Nanobody substitutions against acyl carrier protein

The target is acyl carrier protein from Pseudomonadota.

Target sequence: MSLTYENLRDFLVEELALDGEEITADTLLFSSGLVDSFALVTLMTYIENEGGVTIAPTDVKLENFDSISRILAYLESAA

Starting nanobody sequence: QVQLVESGGGMVQPGGSLRLSCAASGFTSQFHLLSWVRRAPGKGPEWVSTIIWFGETASYAESVEGRFTISRDNAKNTLYLQMNSLKPEDTALYYCAKAVYRRKRLYFDYWGQGTQVTVSS

Folding the sequences together gives this model.
């Protein structure tokens, strides 16, 4: 399973209640307060399960996960 | 496949303490939310506490904050609830549950069998 901008945006909207009209690939998710720490866990679980990847807990930081574009870049580098 | 098994319940006097344990296994991701949920006699489920399995972030119901502490030992795959200053109203069947956080609400998709806590004078 490959993760894309579209399925990550849809997940954020449908499962985490974000406003899809206000989300872009560069929208800051955690530092902006749009996504809280419990929602972070839900997102990480989705990424591991749907992306078929293992994410080291030490990699869970804003540099890697604070936007869709950062998440996709992280996953590409971890492949 | 997720398996949750609670233990450590018992009878205790008001003001006493108990420590509950939950053996947890079968997760497909290392990132998950684990919760304690309780059912008092004649009442529906009441959320008690939730912890991020991989970190130290925890949240508590207002009725238990300051008295209960949730923790985990990832090496043993065990969740704990330290309950201090127990009150008769804490009497309940305590469940360990796997939580899913969606749309700003917690939902529980896997439950243990529960362990009974009875606080009586």
């Amino acid at each position: 399973m490959s993760l894309t901008y579209e399925n990550l945006r849809d997940f954020l909207v449908e499962e985490l209640a974000l406003d899809g009209e206000e989300i872009t690939a560069d929208t800051l998710l955690f530092s902006s307060g749009l996504v809280d720490s419990f929602a972070l866990v839900t997102l990480m679980t989705y990424i591991e399960n749907e992306g078929g990847v293992t994410i080291a807990p030490t990699d869970v930081k804003l540099e890697n996960f604070d936007s869709i574009s950062r998440i996709l870049a992280y996953l590409e580098s971890a492949a | 496949q997720v398996q949750l098994v609670e233990s450590g319940g018992g009878m205790v006097q008001p003001g006493g303490s108990l420590r509950l344990s939950c053996a947890a296994s079968g997760f497909t991701s290392q990132f998950h939310l684990l919760s304690w949920v309780r059912r008092a006699p004649g009442k529906g489920p009441e959320w008690v506490s939730t912890i991020i399995w991989f970190g130290e972030t925890a949240s508590y119901a207002e009725s238990v904050e300051g008295r209960f502490t949730i923790s985990r030992d990832n090496a043993k795959n065990t969740l704990y609830l330290q309950m201090n200053s127990l009150k008769p109203e804490d009497t309940a069947l305590y469940y360990c549950a796997k939580a899913v956080y969606r749309r700003k609400r917690l939902y529980f998709d896997y439950w243990g069998q529960g362990t009974q806590v009875t606080v009586s004078s």

All structures and outcomes here are computed predictions, and none has been tested by experiment.

1. Problem: Nanobody residue L33 (numbered sequentially along the chain) sits in CDR1, against target F38 and V41. What does L to E at position 33 do? Solution: The substitution is predicted to be strongly deleterious, so the starting nanobody remains the parent sequence. The design has no reliable placement on the target, probably because burying a charge against hydrophobic side chains is costly.

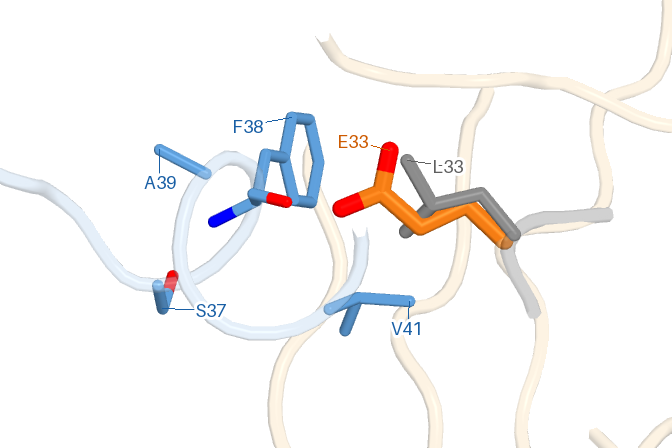
L to E at position 33, overlaid on the parent pose, with the old side chain gray, the new one orange and target S37, F38, A39 and V41 blue. Each close-up shows one of several predicted models, with close polar atoms joined by dashes; the description keeps to bonds found in a majority of the models.

2. Problem: In CDR2, I52 touches target S37, F38 and V41. How does I to Y at position 52 fare? Solution: The design is inferior by the score and is set aside. Its binding mode is uncertain, and the larger ring may not fit the space that isoleucine occupies.

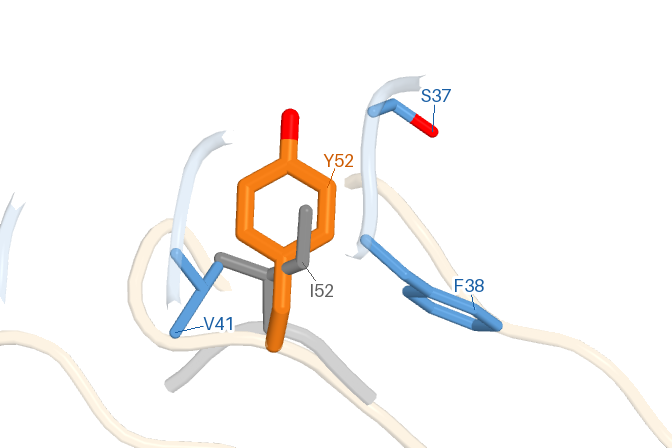
I to Y at position 52, with target S37, F38 and V41.

3. Problem: What follows from L to Q at position 33, which replaces the leucine on target F38 and V41 with an uncharged amide? Solution: The substitution is predicted to be deleterious and is dropped. No dependable pose emerges, which suggests that even uncharged polar groups suit this patch poorly.

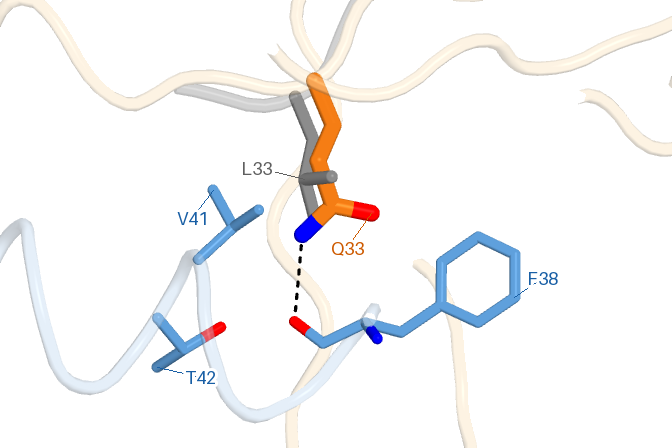
L to Q at position 33, with target F38, V41 and T42.

4. Problem: T50 in CDR2 rests against target F38. What is the effect of T to L at position 50? Solution: It is predicted to be neutral, and the parent sequence keeps threonine. Leucine also meets F38, so either side chain seems adequate. In CDR3, R103 takes over from R102 in packing against target E15 and leaves target A17.

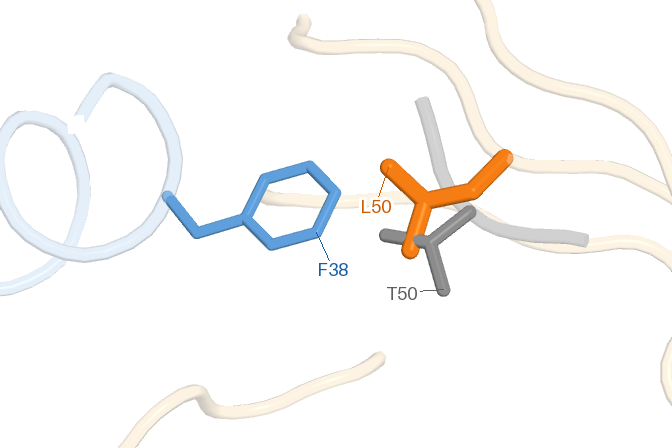
T to L at position 50, with target F38.

5. Problem: T57 in CDR2 only grazes target S37. What comes of T to D at position 57? Solution: This design is superior by the score and becomes the parent sequence. D57 packs against S37 and hydrogen bonds to it, a plausible source of the gain since carboxylates are good acceptors. Nanobody F31 also reaches target P57, and R103 replaces R102 against target E15.

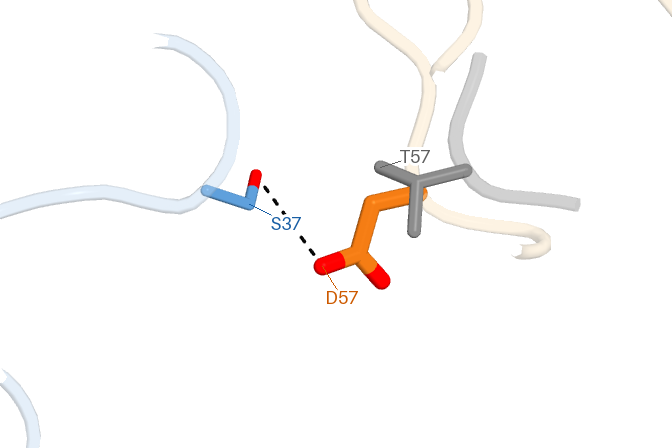
T to D at position 57, with target S37.

6. Problem: E56 in CDR2 has no lasting contact with the target. Does E to G at position 56 matter? Solution: It is predicted to be beneficial and is carried forward. Glycine makes no steady contact either, while nanobody D57 loses its hold on target S37 and F54 leaves target V41. The contacts do not explain the gain, though a more flexible loop or less negative charge near an acidic target might.

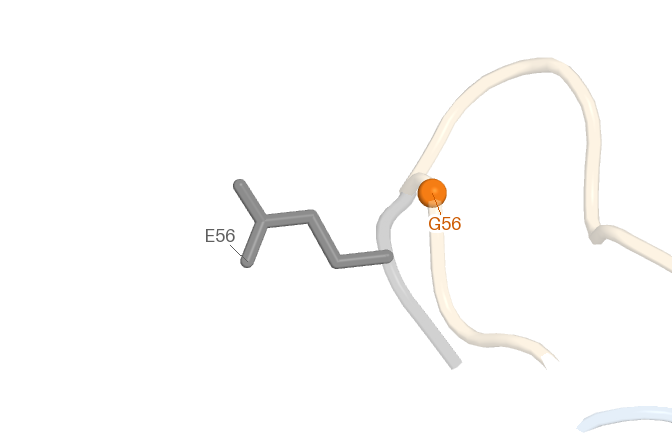
E to G at position 56, with no target residue near enough to draw.

7. Problem: H32 in CDR1 lightly brushes target V41. How does H to Y at position 32 compare with the parent sequence? Solution: The design is superior by the score, and tyrosine is kept. Y32 touches V41 just as lightly, so the contacts offer no explanation. It may help support the loop between nanobody F31 and L33.

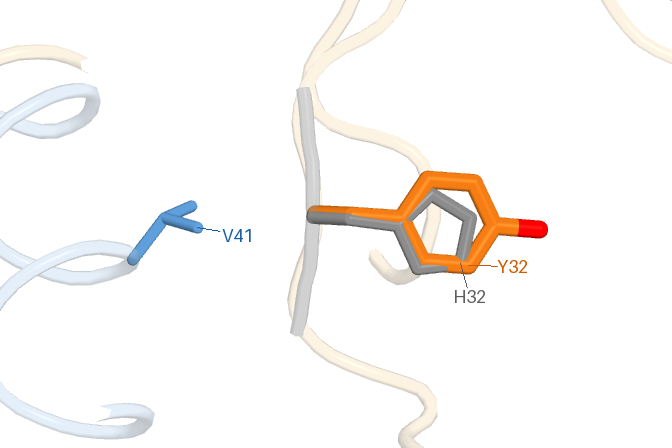
H to Y at position 32, with target V41.

8. Problem: S29 in CDR1 hydrogen bonds to target E48. What happens with S to M at position 29? Solution: The substitution is predicted to be strongly deleterious and is discarded. M29 finds no stable partner, although nanobody Q30 gains hydrogen bonds to target E48 and the backbone of target I55. These apparently cannot make up for the lost serine hydroxyl.

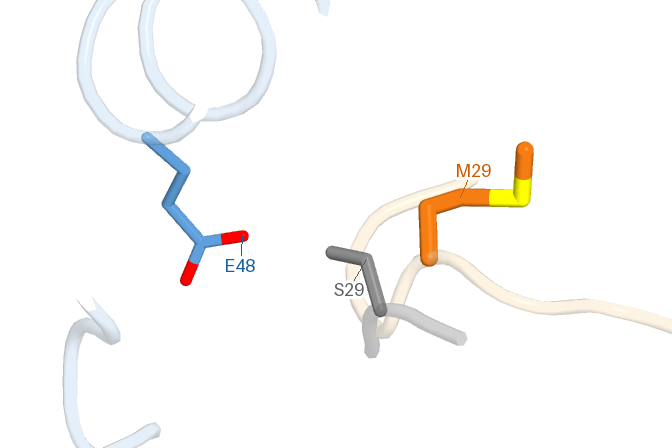
S to M at position 29, with target E48.

9. Problem: F31 in CDR1 lies among target M44, E48, I55 and V60, with a backbone hydrogen bond to target T45. What does F to M at position 31 do? Solution: The design is far inferior by the score, so phenylalanine stays. The complex cannot be modelled with confidence. Methionine is hydrophobic, but probably cannot fill this site as a broad, rigid ring does.

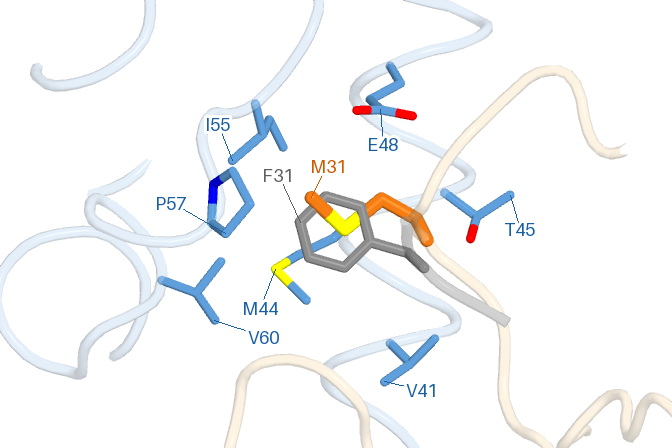
F to M at position 31, with target residues including M44, T45, E48, I55 and V60.

10. Problem: L106 in CDR3 leans on target F38. What is the result of L to N at position 106? Solution: It is predicted to be strongly deleterious and is not adopted. N106 makes no steady contact, and nanobody Y101 loses its hydrogen bond and packing with target D36. A polar amide is likely a poor cover for the F38 ring.

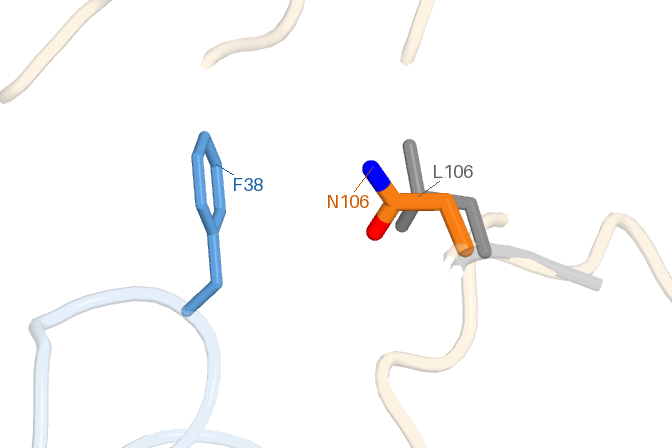
L to N at position 106, with target F38.

11. Problem: In the current parent sequence, F54 of CDR2 contacts target L40, P57 and V60. How does F to V at position 54 fare? Solution: By the score it is far inferior, and the parent sequence stands. Valine retains only P57, and seems too short to span this hydrophobic surface.

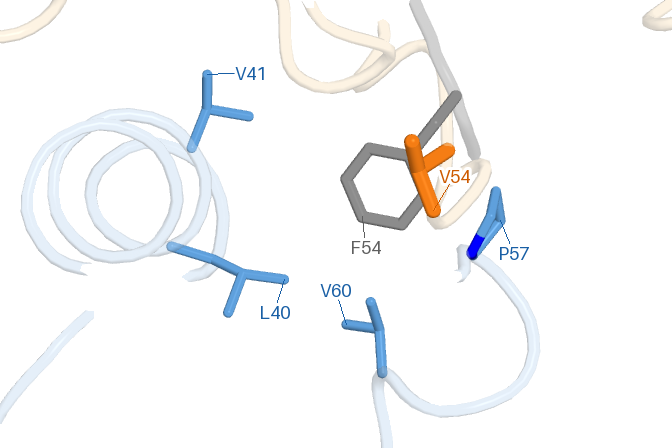
F to V at position 54, with target L40, V41, P57 and V60.

12. Problem: What does S to D at position 29 do, given the serine's hydrogen bond to target E48? Solution: The substitution is predicted to be strongly deleterious, and serine is retained. The nanobody no longer settles into a clear pose. Aspartate normally cannot donate a side-chain hydrogen bond, and probably repels E48.

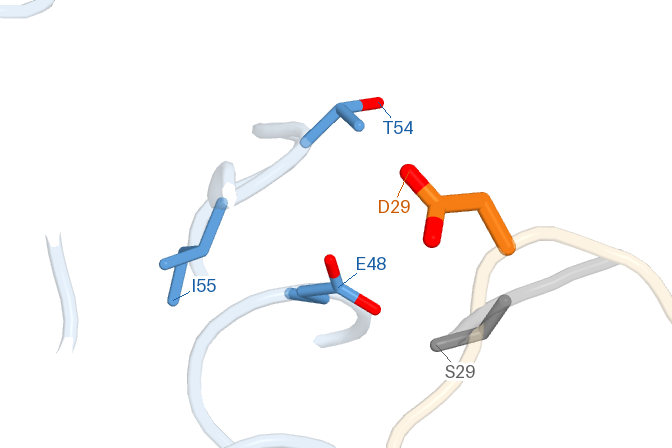
S to D at position 29, overlaid on the parent pose, with target E48, T54 and I55.

13. Problem: S to R at position 29 replaces the same partner of target E48 with a positive side chain. What is the outcome? Solution: The design is inferior by the score and is left behind. R29 packs against E48, forms a salt bridge with it and hydrogen bonds to the backbone of target V53. Nanobody D57 regains its hydrogen bond to target S37 and R103 touches target A17, but L106 leaves target F38. Accommodating the long arginine may shift the nanobody at the expense of hydrophobic packing.

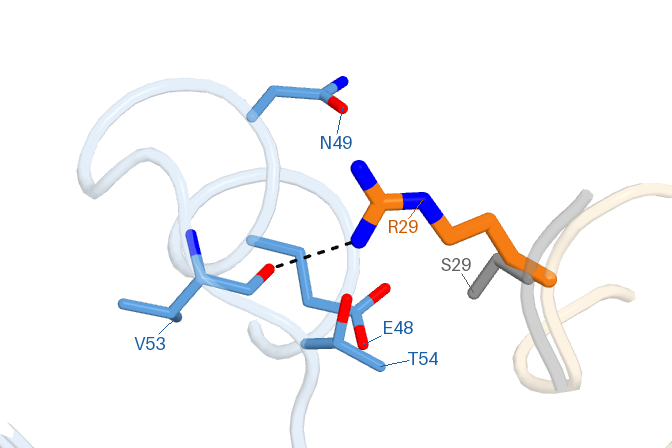
S to R at position 29, with target E48, N49, V53 and T54.

14. Problem: L to W at position 33 puts an aromatic side chain where leucine meets target F38 and V41. How does it do? Solution: It is predicted to be strongly deleterious, so leucine remains. No trustworthy pose is found. Tryptophan is probably too bulky, suggesting that size matters here as well as hydrophobicity.

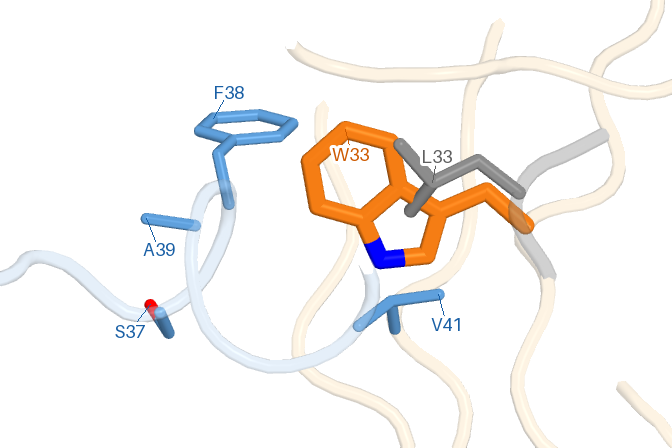
L to W at position 33, with target S37, F38, A39 and V41.

15. Problem: Nanobody I52 still contacts target S37, F38 and V41. What follows from I to V at position 52? Solution: The substitution is predicted to be beneficial and joins the parent sequence. V52 keeps S37 and F38 but gives up V41. Nanobody D57 again packs against target S37, while Y101 loses target D36. Together with the tyrosine result, this suggests a tight space that favors a compact side chain.

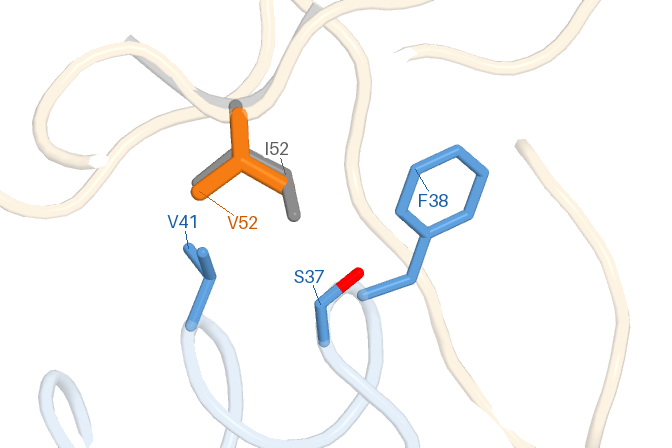
I to V at position 52, with target S37, F38 and V41.

16. Problem: G55 in CDR2 makes no consistent contact with the target. What is the effect of G to I at position 55? Solution: The design is superior by the score and becomes the parent sequence. The new isoleucine only skims target S37, while nanobody F31 gains contact with target P57. The benefit may be indirect, arising from a change in how the loops sit.

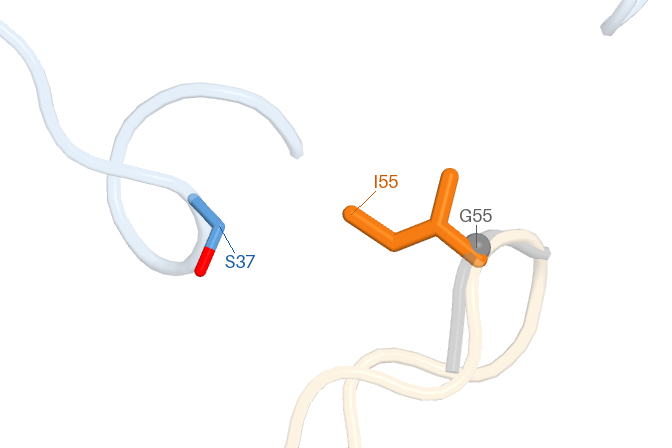
G to I at position 55, with target S37.

17. Problem: G lacks the side chain with which nanobody L33 meets target F38 and V41, so what does L to G at position 33 do? Solution: The design is far inferior by the score and is not kept. G33 scarcely reaches V41, although nanobody V52 now packs against that residue. Removing the leucine likely leaves a gap in the hydrophobic interface.

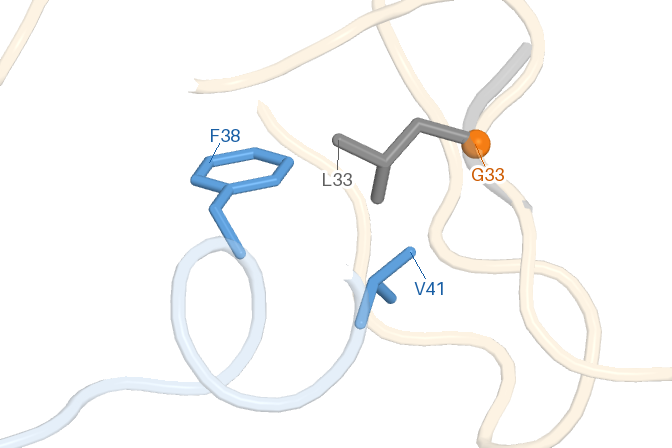
L to G at position 33, with target F38 and V41.

18. Problem: Nanobody F31 now touches target M44, E48, I55, P57 and V60. What comes of F to L at position 31? Solution: The substitution is predicted to be strongly deleterious and is rejected. L31 holds only M44 and E48. Nanobody S29 also loses its hydrogen bond to E48, and Q30 its contact with P57. As with methionine, a smaller side chain seems unable to fill the site.

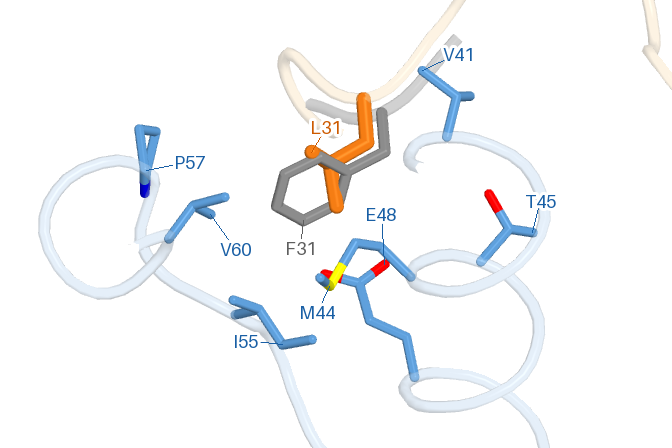
F to L at position 31, with target residues including M44, E48, I55, P57 and V60.

The best overall is design 16, which is far superior to the start by the score and has a confidently predicted interface. It carries H to Y at position 32, I to V at position 52, G to I at position 55, E to G at position 56 and T to D at position 57.

Final nanobody sequence: QVQLVESGGGMVQPGGSLRLSCAASGFTSQFYLLSWVRRAPGKGPEWVSTIVWFIGDASYAESVEGRFTISRDNAKNTLYLQMNSLKPEDTALYYCAKAVYRRKRLYFDYWGQGTQVTVSS

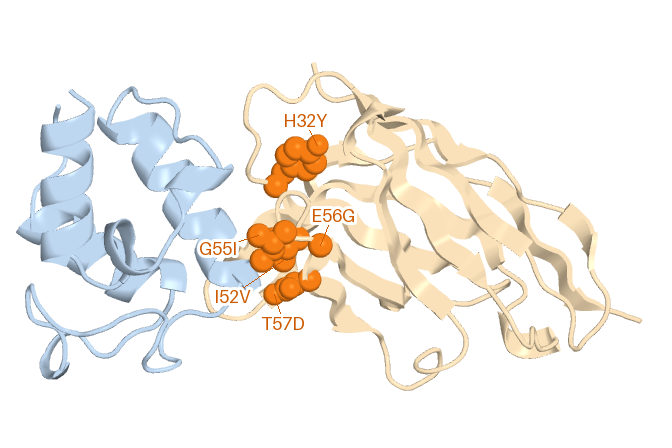
The whole final complex, with the target pale blue, the nanobody pale orange and the side chains that differ from the start as orange spheres.

What does this target want from a binder? The predictions favor closely fitted hydrophobic side chains on two neighboring surfaces. Target F38 is surrounded by nanobody L33, T50, V52, Y101 and L106, with L33 also covering target V41. Leucine is preferred at 33 and 106 and compact valine at 52, while 50 accepts threonine or leucine. On the surface formed by target L40, M44, I55, P57 and V60, the predictions favor the aromatic rings of nanobody F31 and F54.

Polar contacts complete the modelled interface. A small hydrogen bond donor, serine, is favored at 29 for target E48, and aspartate at 57 pairs with target S37. Nanobody Y101 makes a backbone hydrogen bond to target T42, and R103 bonds to the backbone of target E14 and E15, though neither position is tested by substitution. Nanobody Y32, I55 and G56 are favored despite little or no direct contact.

The predictions argue against polar residues at 33 or 106, a much larger or smaller residue at 33, a bulky ring at 52, smaller side chains at 31 or 54, and long or acidic ones at 29. As arginine at 29 illustrates, an added salt bridge does not guarantee better predicted binding.